Q: The target is a cupin type-2 domain-containing protein from Pseudomonadota.

Target sequence: MKTAQFEAIRLVLPANTEIPAHQVPGNITLHCLEGEVELDIAPTRIRLKADQWTYLDGGASHGVRAIVDTALLLTIFLDGRGASNSNL

Starting minibinder: MNLQMEREIKGKKIKLKINVDGKILELEFSDEPKEMIKDQKESFKKIKKSDFSKKEQAAIYMLIYAADLQVLKSEKDQEELFKVFMKFMNQ

A model of the two together, with the target as the first chain:
């Protein structure tokens, strides 16, 4: 699903896949659709199982490790502050 | 700020439990489109009046919107949900 301010990206990660720490532009929600991941959001590590979400501020560095075969959904909120008159 | 959410689906009800730096927010939504949109609006009004900061409120709106949007199947219902969401994001 895409709107003028949002992108949704589905990621499929085989077990033991590691994505080293990186950043994405914009605020994001990360939803674990199936499987389980560990997120490294220094200094914190959190674990997401199916139907768990987390939120990351724009530009926050994070690493991802799939513990088992995992599907994630990232929703990226691009410039969502005070966007006037963008009624659908 | 550390926000985590989990969802539980029981029949035609969707329960969201949101942990905002240790503060627990529990919300419930119908899976029927018109009722879900009403429930989202009511939940957003409650959050707007809360002691959460503006930044925390925006993050909570985004989590709720992302979860509810996945349940709606028609583009028209998704557009209605988006209108409510954007109204609160524009405050």
């Amino acid at each position: 699903m895409k709107t003028a301010q949002f992108e949704a990206i589905r990621l499929v990660l085989p077990a033991n896949t590691e994505i080293p720490a990186h950043q994405v532009p914009g605020n994001i929600t990360l939803h674990c659709l199936e499987g389980e991941v560990e997120l490294d959001i220094a200094p914190t590590r959190i674990r997401l199982k199916a139907d768990q979400w987390t939120y990351l501020d724009g530009g926050a560095s994070h690493g991802v490790r799939a513990i088992v075969d995992t599907a994630l959904l990232l929703t990226i909120f691009l410039d969502g502050r005070g966007a006037s008159n963008s009624n659908l | 700020m550390n926000l985590q959410m989990e969802r539980e689906i029981k029949g035609k009800k969707i329960k969201l439990k949101i942990n905002v730096d240790g503060k627990i927010l529990e919300l419930e939504f119908s899976d029927e489109p018109k009722e879900m949109i009403k429930d989202q609006k009511e939940s957003f009004k409650k959050i707007k009046k809360s002691d959460f900061s503006k930044k925390e409120q925006a993050a909570i709106y985004m989590l709720i919107y992302a979860a509810d949007l996945q349940v709606l199947k028609s583009e028209k219902d998704q557009e209605e949900l988006f209108k409510v969401f954007m109204k609160f994001m524009n405050q």

All structures and outcomes here are computer predictions, untested by experiment.

The first candidate combines K55E, in the binder's second helix, with E79M, in its third. How does it fare?

A: The pair is computed to be neutral, so the starting design remains the current lead. Binder Lys55 forms a salt bridge with target Asp57, which glutamate cannot keep. Position 79 has no lasting target contact with either side chain. The bridge seems dispensable, although the two changes could offset each other.

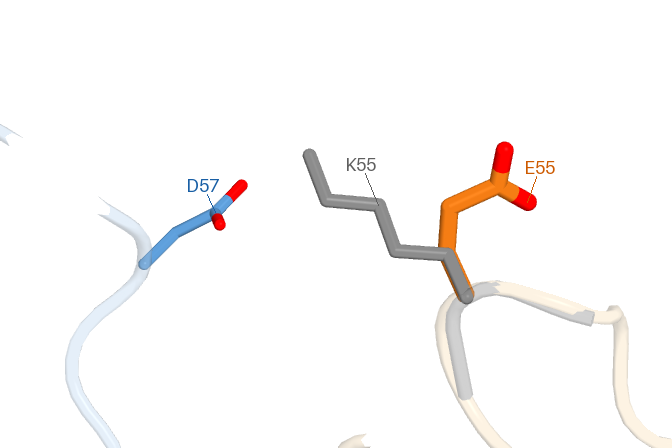
K55E beside target Asp57, with the old side chain in gray, the new one in orange and target residues in blue. Only one of the repeated predictions is pictured each time, with dashes for its possible hydrogen bonds; the text follows the consensus of the predictions, so the two can differ.

Q: What does A67D do in the second helix?

A: It is computed to be unfavorable and is dropped. Binder Ala67 rests against target Trp53, while the aspartate version cannot be placed with confidence. A charged group is probably hard to accommodate where a small methyl meets an aromatic ring.

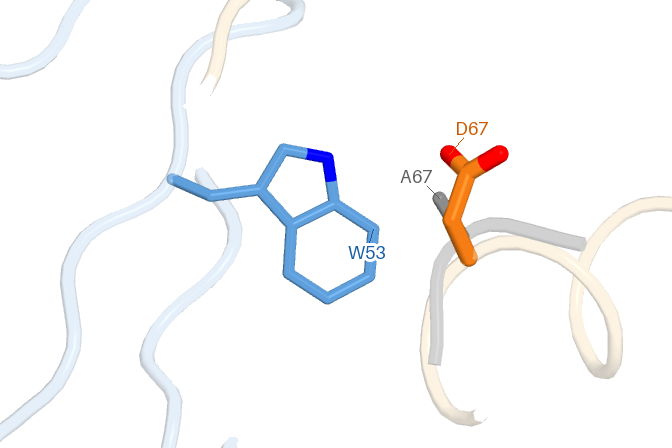
A67D shown with target Trp53.

Q: And F85M, in the third helix?

A: This change is computed to be favorable, giving a new current lead. Binder Phe85 lies against target Phe6 and Phe77, and methionine keeps only Phe77. A flexible hydrophobic chain may settle more easily here, but the contacts alone do not explain the gain.

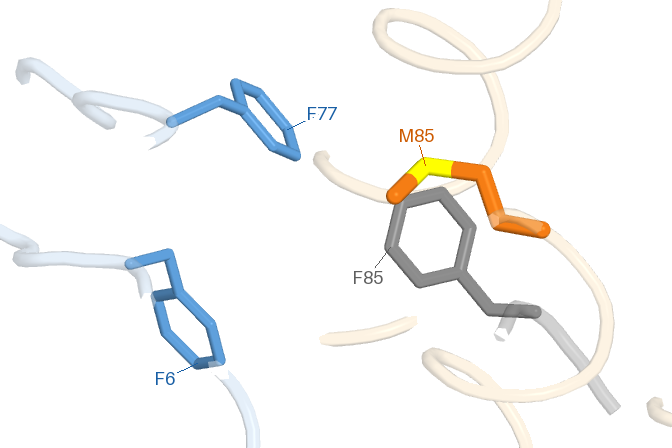
F85M with target Phe6 and Phe77.

Q: With Met85 in place, what comes of F82Y in the same helix?

A: The computed effect is negligible, and Phe82 stays. In the current lead that binder residue touches target Ala4, whereas tyrosine touches Gln5. Adding a hydroxyl seems to swap one neighbor for another without benefit.

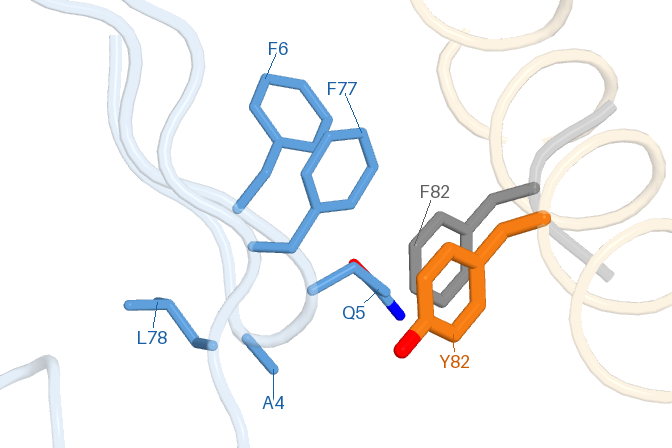
F82Y near target Ala4, Gln5 and Phe6.

Q: How about M5H, in the binder's first strand?

A: That is computed to be strongly unfavorable and is discarded. Binder Met5 pairs with target Trp53 through backbone hydrogen bonding and also packs against it. With histidine, the prediction finds no reliable arrangement. Histidine has the same backbone groups, so its rigid, polar ring is the likely problem.

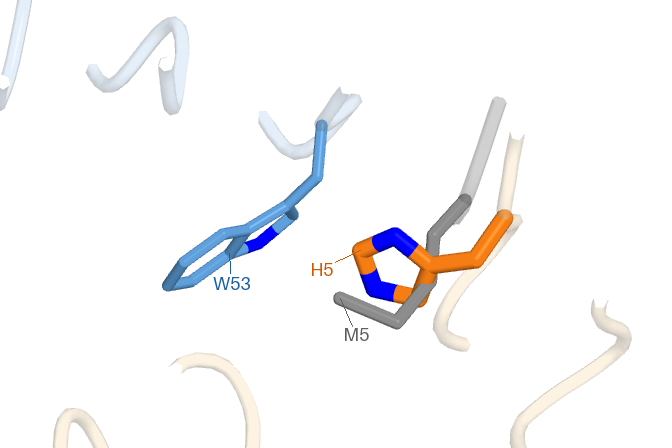
M5H next to target Trp53.

Q: What happens with M5W at that position?

A: Tryptophan is also computed to be highly unfavorable, so Met5 remains. The methionine's pairing and packing with target Trp53 again give way to an uncertain pose. Hydrophobic character is apparently not enough, and the site may need a slim, flexible chain.

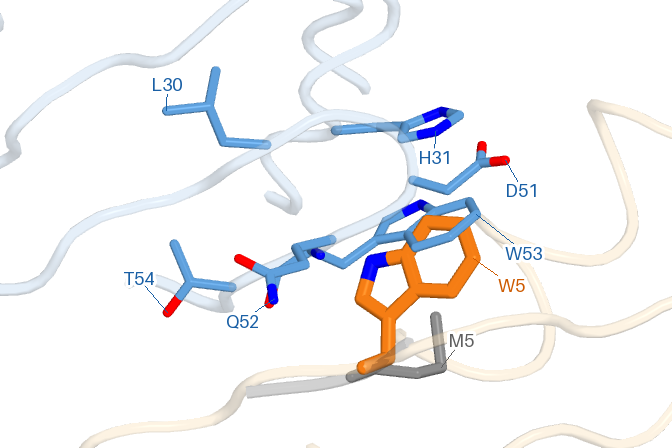
M5W laid onto the earlier design's pose, with target Asp51, Gln52, Trp53 and Thr54.

Q: What is the result of N2D, in the binder's opening loop?

A: It is computed to be unfavorable and is not kept. Binder Asn2 has no consistent target contact. Aspartate just grazes target Ile46, and binder Gln4 stops packing against that residue. A negative charge may be a poor neighbor for this hydrophobic spot.

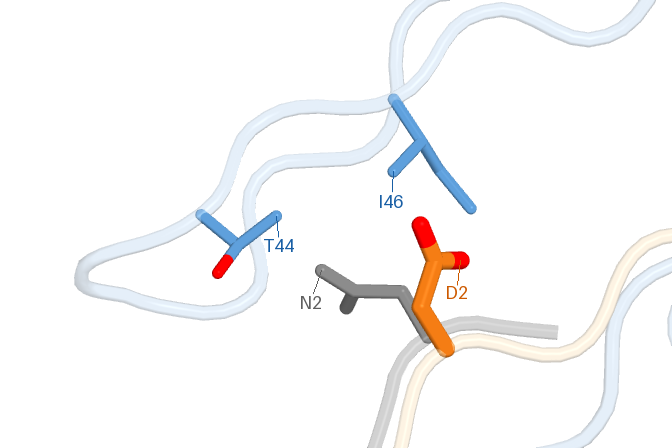
N2D with target Thr44 and Ile46.

Q: Back in the first strand, how does R7K compare?

A: Lysine is computed to be unfavorable, so arginine stays. Binder Arg7 makes a backbone hydrogen bond and a salt bridge with target Asp51, and lies against Trp53. Lysine retains only the backbone bond. Positive charge alone seems insufficient, perhaps because lysine lacks arginine's reach and flat tip.

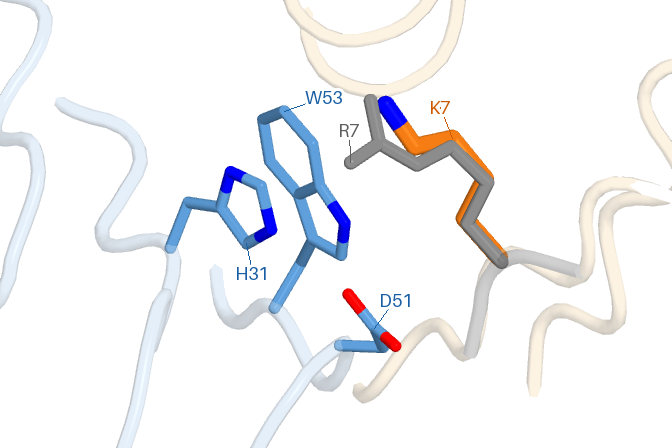
R7K among target His31, Asp51 and Trp53.

Q: What about Y65H, in the second helix?

A: This candidate is computed to be unfavorable and is set aside. Binder Tyr65 spans target Phe6 and Phe77, but histidine touches only Phe77. The smaller, more polar ring probably covers this aromatic patch less well.

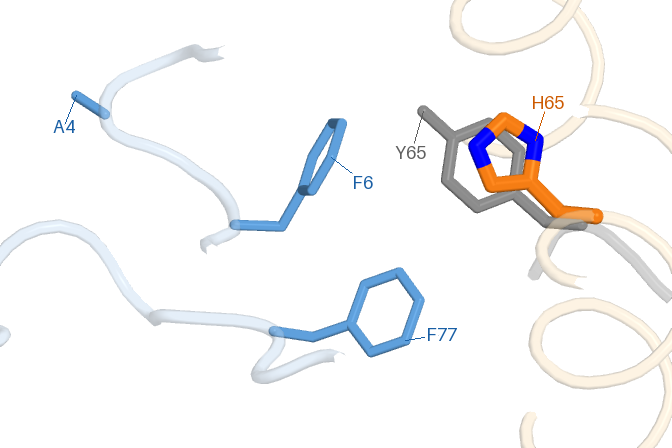
Y65H with target Ala4, Phe6 and Phe77.

Q: Returning to binder position 7, what does R7Y do?

A: It is computed to make little difference, and the current lead keeps Arg7. Tyrosine gives up the salt bridge but preserves the backbone bond to target Asp51 and the packing on Trp53. Elsewhere, binder Phe82 gains target Phe77, binder Glu6 leaves target Gln52, and binder Gln70 loses its hydrogen bond to target His31. Taken with the lysine result, this suggests that covering Trp53 matters more than the charge pair.

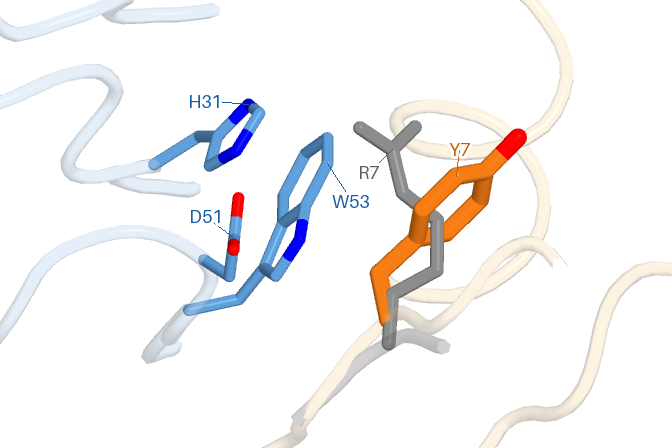
R7Y beside target His31, Asp51 and Trp53.

Q: How does Q4Y fare in the same strand?

A: The change is computed to be unfavorable, leaving Gln4 in place. That binder glutamine leans on target Ile46 and hydrogen bonds to the backbone of Arg47. Tyrosine keeps only the packing, probably because its hydroxyl cannot sit where the amide does.

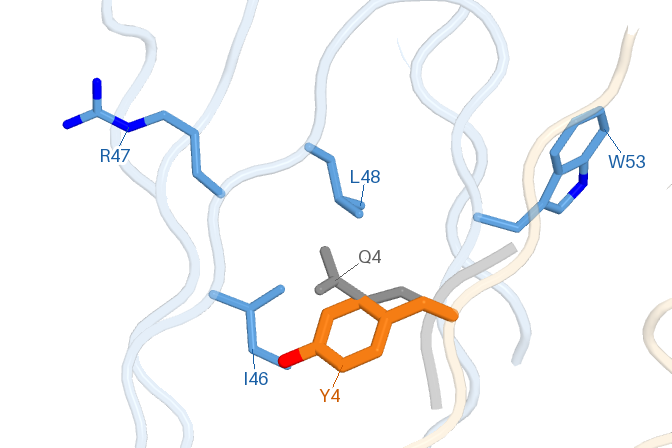
Q4Y with target Ile46, Arg47 and Leu48.

Q: And F82D, in the third helix?

A: Aspartate is computed to be strongly favorable, and this candidate becomes the current lead. Binder Phe82 touches target Ala4, while Asp82 has no persistent target contact, so the contacts do not account for the gain. Since tyrosine changes little, removing a bulky ring may help the target's N-terminal stretch settle, though that is conjecture.

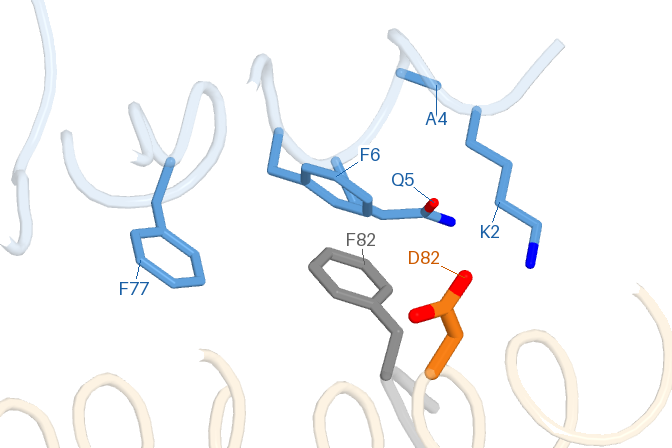
F82D near target Lys2, Ala4 and Phe6.

Q: With Met85 and Asp82 carried forward, what does M5N do?

A: It is computed to be very unfavorable and is dropped. Where binder Met5 pairs with and packs against target Trp53, asparagine leaves the pose unresolved. Alongside histidine and tryptophan, this short polar residue suggests that the site needs both methionine's nonpolar surface and its pliable shape.

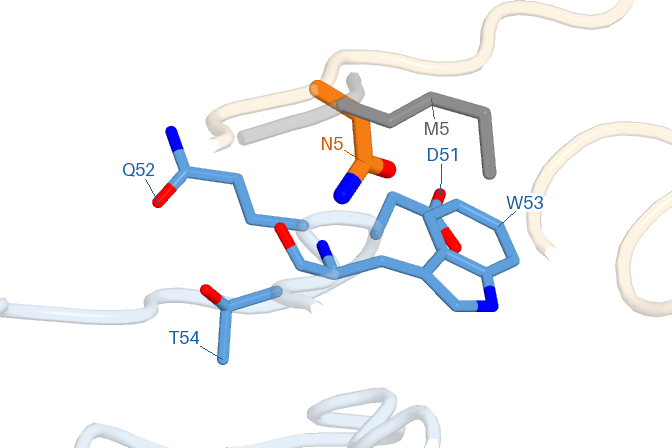
M5N superposed on the earlier design's pose, with target Asp51, Gln52, Trp53 and Thr54.

Q: What is the effect of Q40M, in the first helix?

A: It is computed to be strongly unfavorable, so Gln40 stays. Neither side chain at this binder position holds a contact with the target, yet binder Met85 loses its packing on target Phe77. The effect is presumably indirect, perhaps a shift in how the binder's helices fit together.

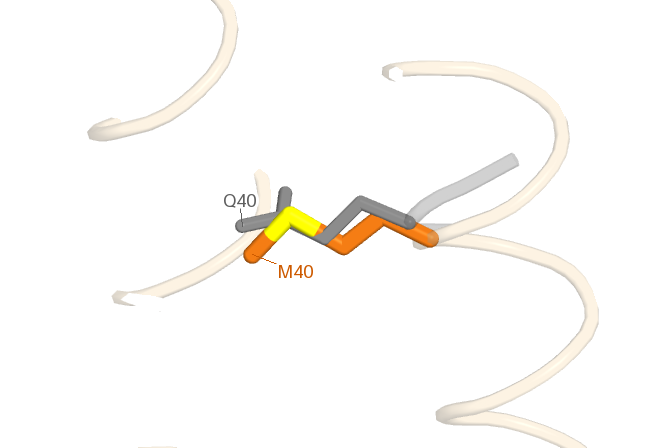
Q40M, with no target residue close enough to be drawn.

Q: How does A66S turn out in the second helix?

A: The computed outcome is essentially unchanged, and Ala66 is retained. That binder alanine sits against target Thr29, while serine hydrogen bonds to target Trp53 instead. Trading a small nonpolar contact for a polar one appears to be an even exchange.

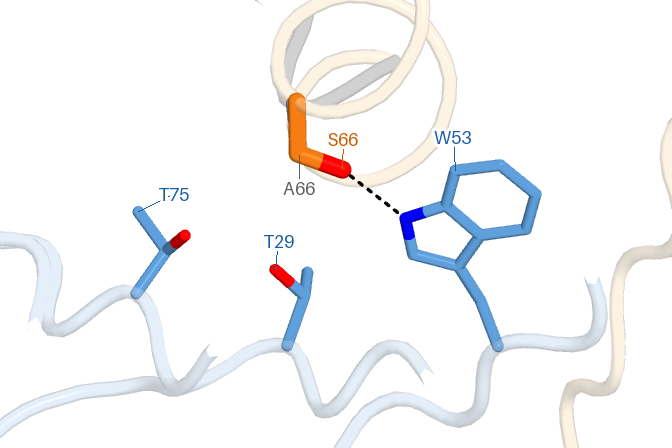
A66S with target Thr29, Trp53 and Thr75.

Q: What happens when N2L in the opening loop is combined with M85F in the third helix?

A: Together they are computed to be favorable, and both enter the current lead. Binder Asn2 now only brushes target Ile46, whereas leucine packs against it, a natural hydrophobic match. Binder Met85 touches target Phe77, and the restored phenylalanine reaches Ala4 as well. Binder Tyr65 also gains target Ala4. Neither change can be credited alone. Methionine is preferred earlier, alongside Phe82, so the choice at position 85 may depend on its neighbors.

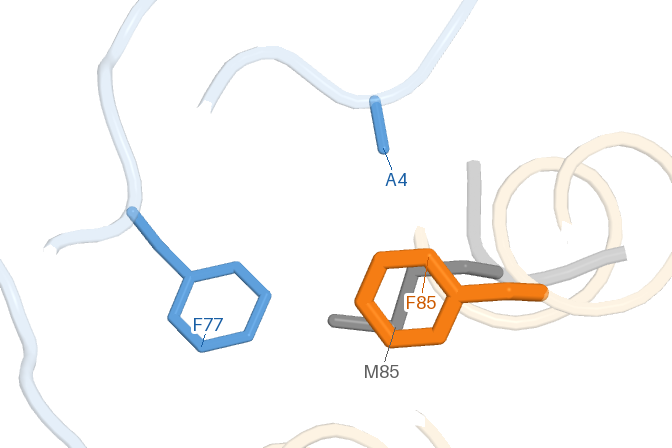
M85F with target Ala4 and Phe77.

Q: And M1L, at the binder's N-terminus, together with D82T in the third helix?

A: This pair is computed to be unfavorable, and neither is kept. Binder Leu1 preserves Met1's packing on target Tyr55 and adds a hydrogen bond from its backbone to Asp57. In the current lead, binder Asp82 now touches target Thr3 and Ala4 and hydrogen bonds to the Ala4 backbone, all of which threonine loses.

Binder Leu3 gains backbone pairing and packing with target Tyr55, and binder Met86 meets target Gln5. However, binder Tyr65 and Phe85 leave target Ala4, and binder Gln4 loses its bond to target Arg47. A looser hold on the target's N-terminus may be the cause, but the two changes cannot be separated.

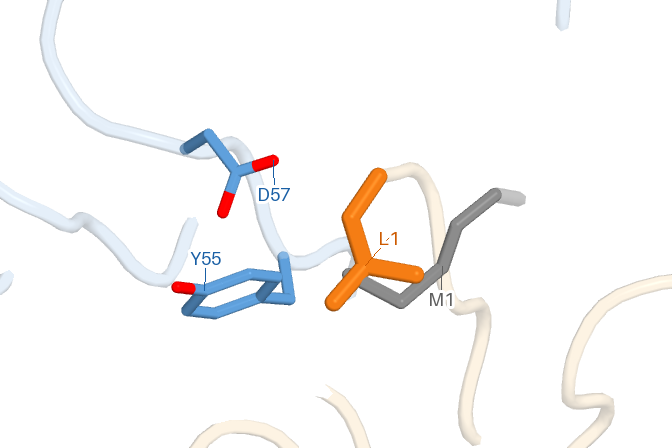
M1L beside target Tyr55 and Asp57.

Q: Which design is best overall?

A: The one carrying N2L and F82D, with position 85 back at its original phenylalanine. It is computed to be far more favorable than the start, and its interface is predicted with confidence.

Final sequence: MLLQMEREIKGKKIKLKINVDGKILELEFSDEPKEMIKDQKESFKKIKKSDFSKKEQAAIYMLIYAADLQVLKSEKDQEELDKVFMKFMNQ

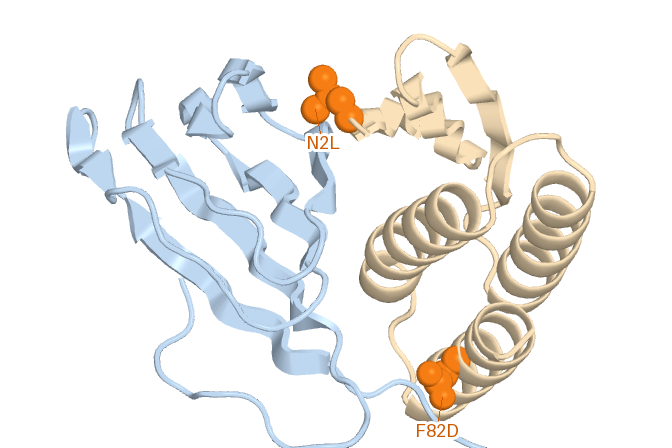
The whole final complex, with the target in pale blue, the binder in pale orange and the side chains that differ from the start as orange spheres.

Q: What does this target want from a binder?

A: The predictions favor a strand paired with target Asp51 to Thr54, with side chains gathered around Trp53. On the binder, that means flexible, nonpolar methionine at position 5, a flat group such as arginine or tyrosine at 7, and a small nonpolar residue at 67. Binder Gln4 supplies an amide for the target's Arg47 backbone, and binder Leu2 appears to suit target Ile46.

The binder's helices add hydrophobic cover. Ala59, Met62 and Leu63 meet target Tyr55, though they are not varied here. Binder Tyr65 spans target Phe6 and Phe77, and phenylalanine or methionine at binder position 85 also reaches Phe77. Near the target's N-terminus, the predictions prefer aspartate to an aromatic ring at binder position 82.

They argue against histidine, tryptophan or asparagine at binder position 5, aspartate at 2 or 67, lysine at 7, tyrosine at 4 and histidine at 65. Methionine at 40 is also disfavored, despite lying away from the interface. Overall, well-fitted packing appears to matter more to predicted binding than either salt bridge.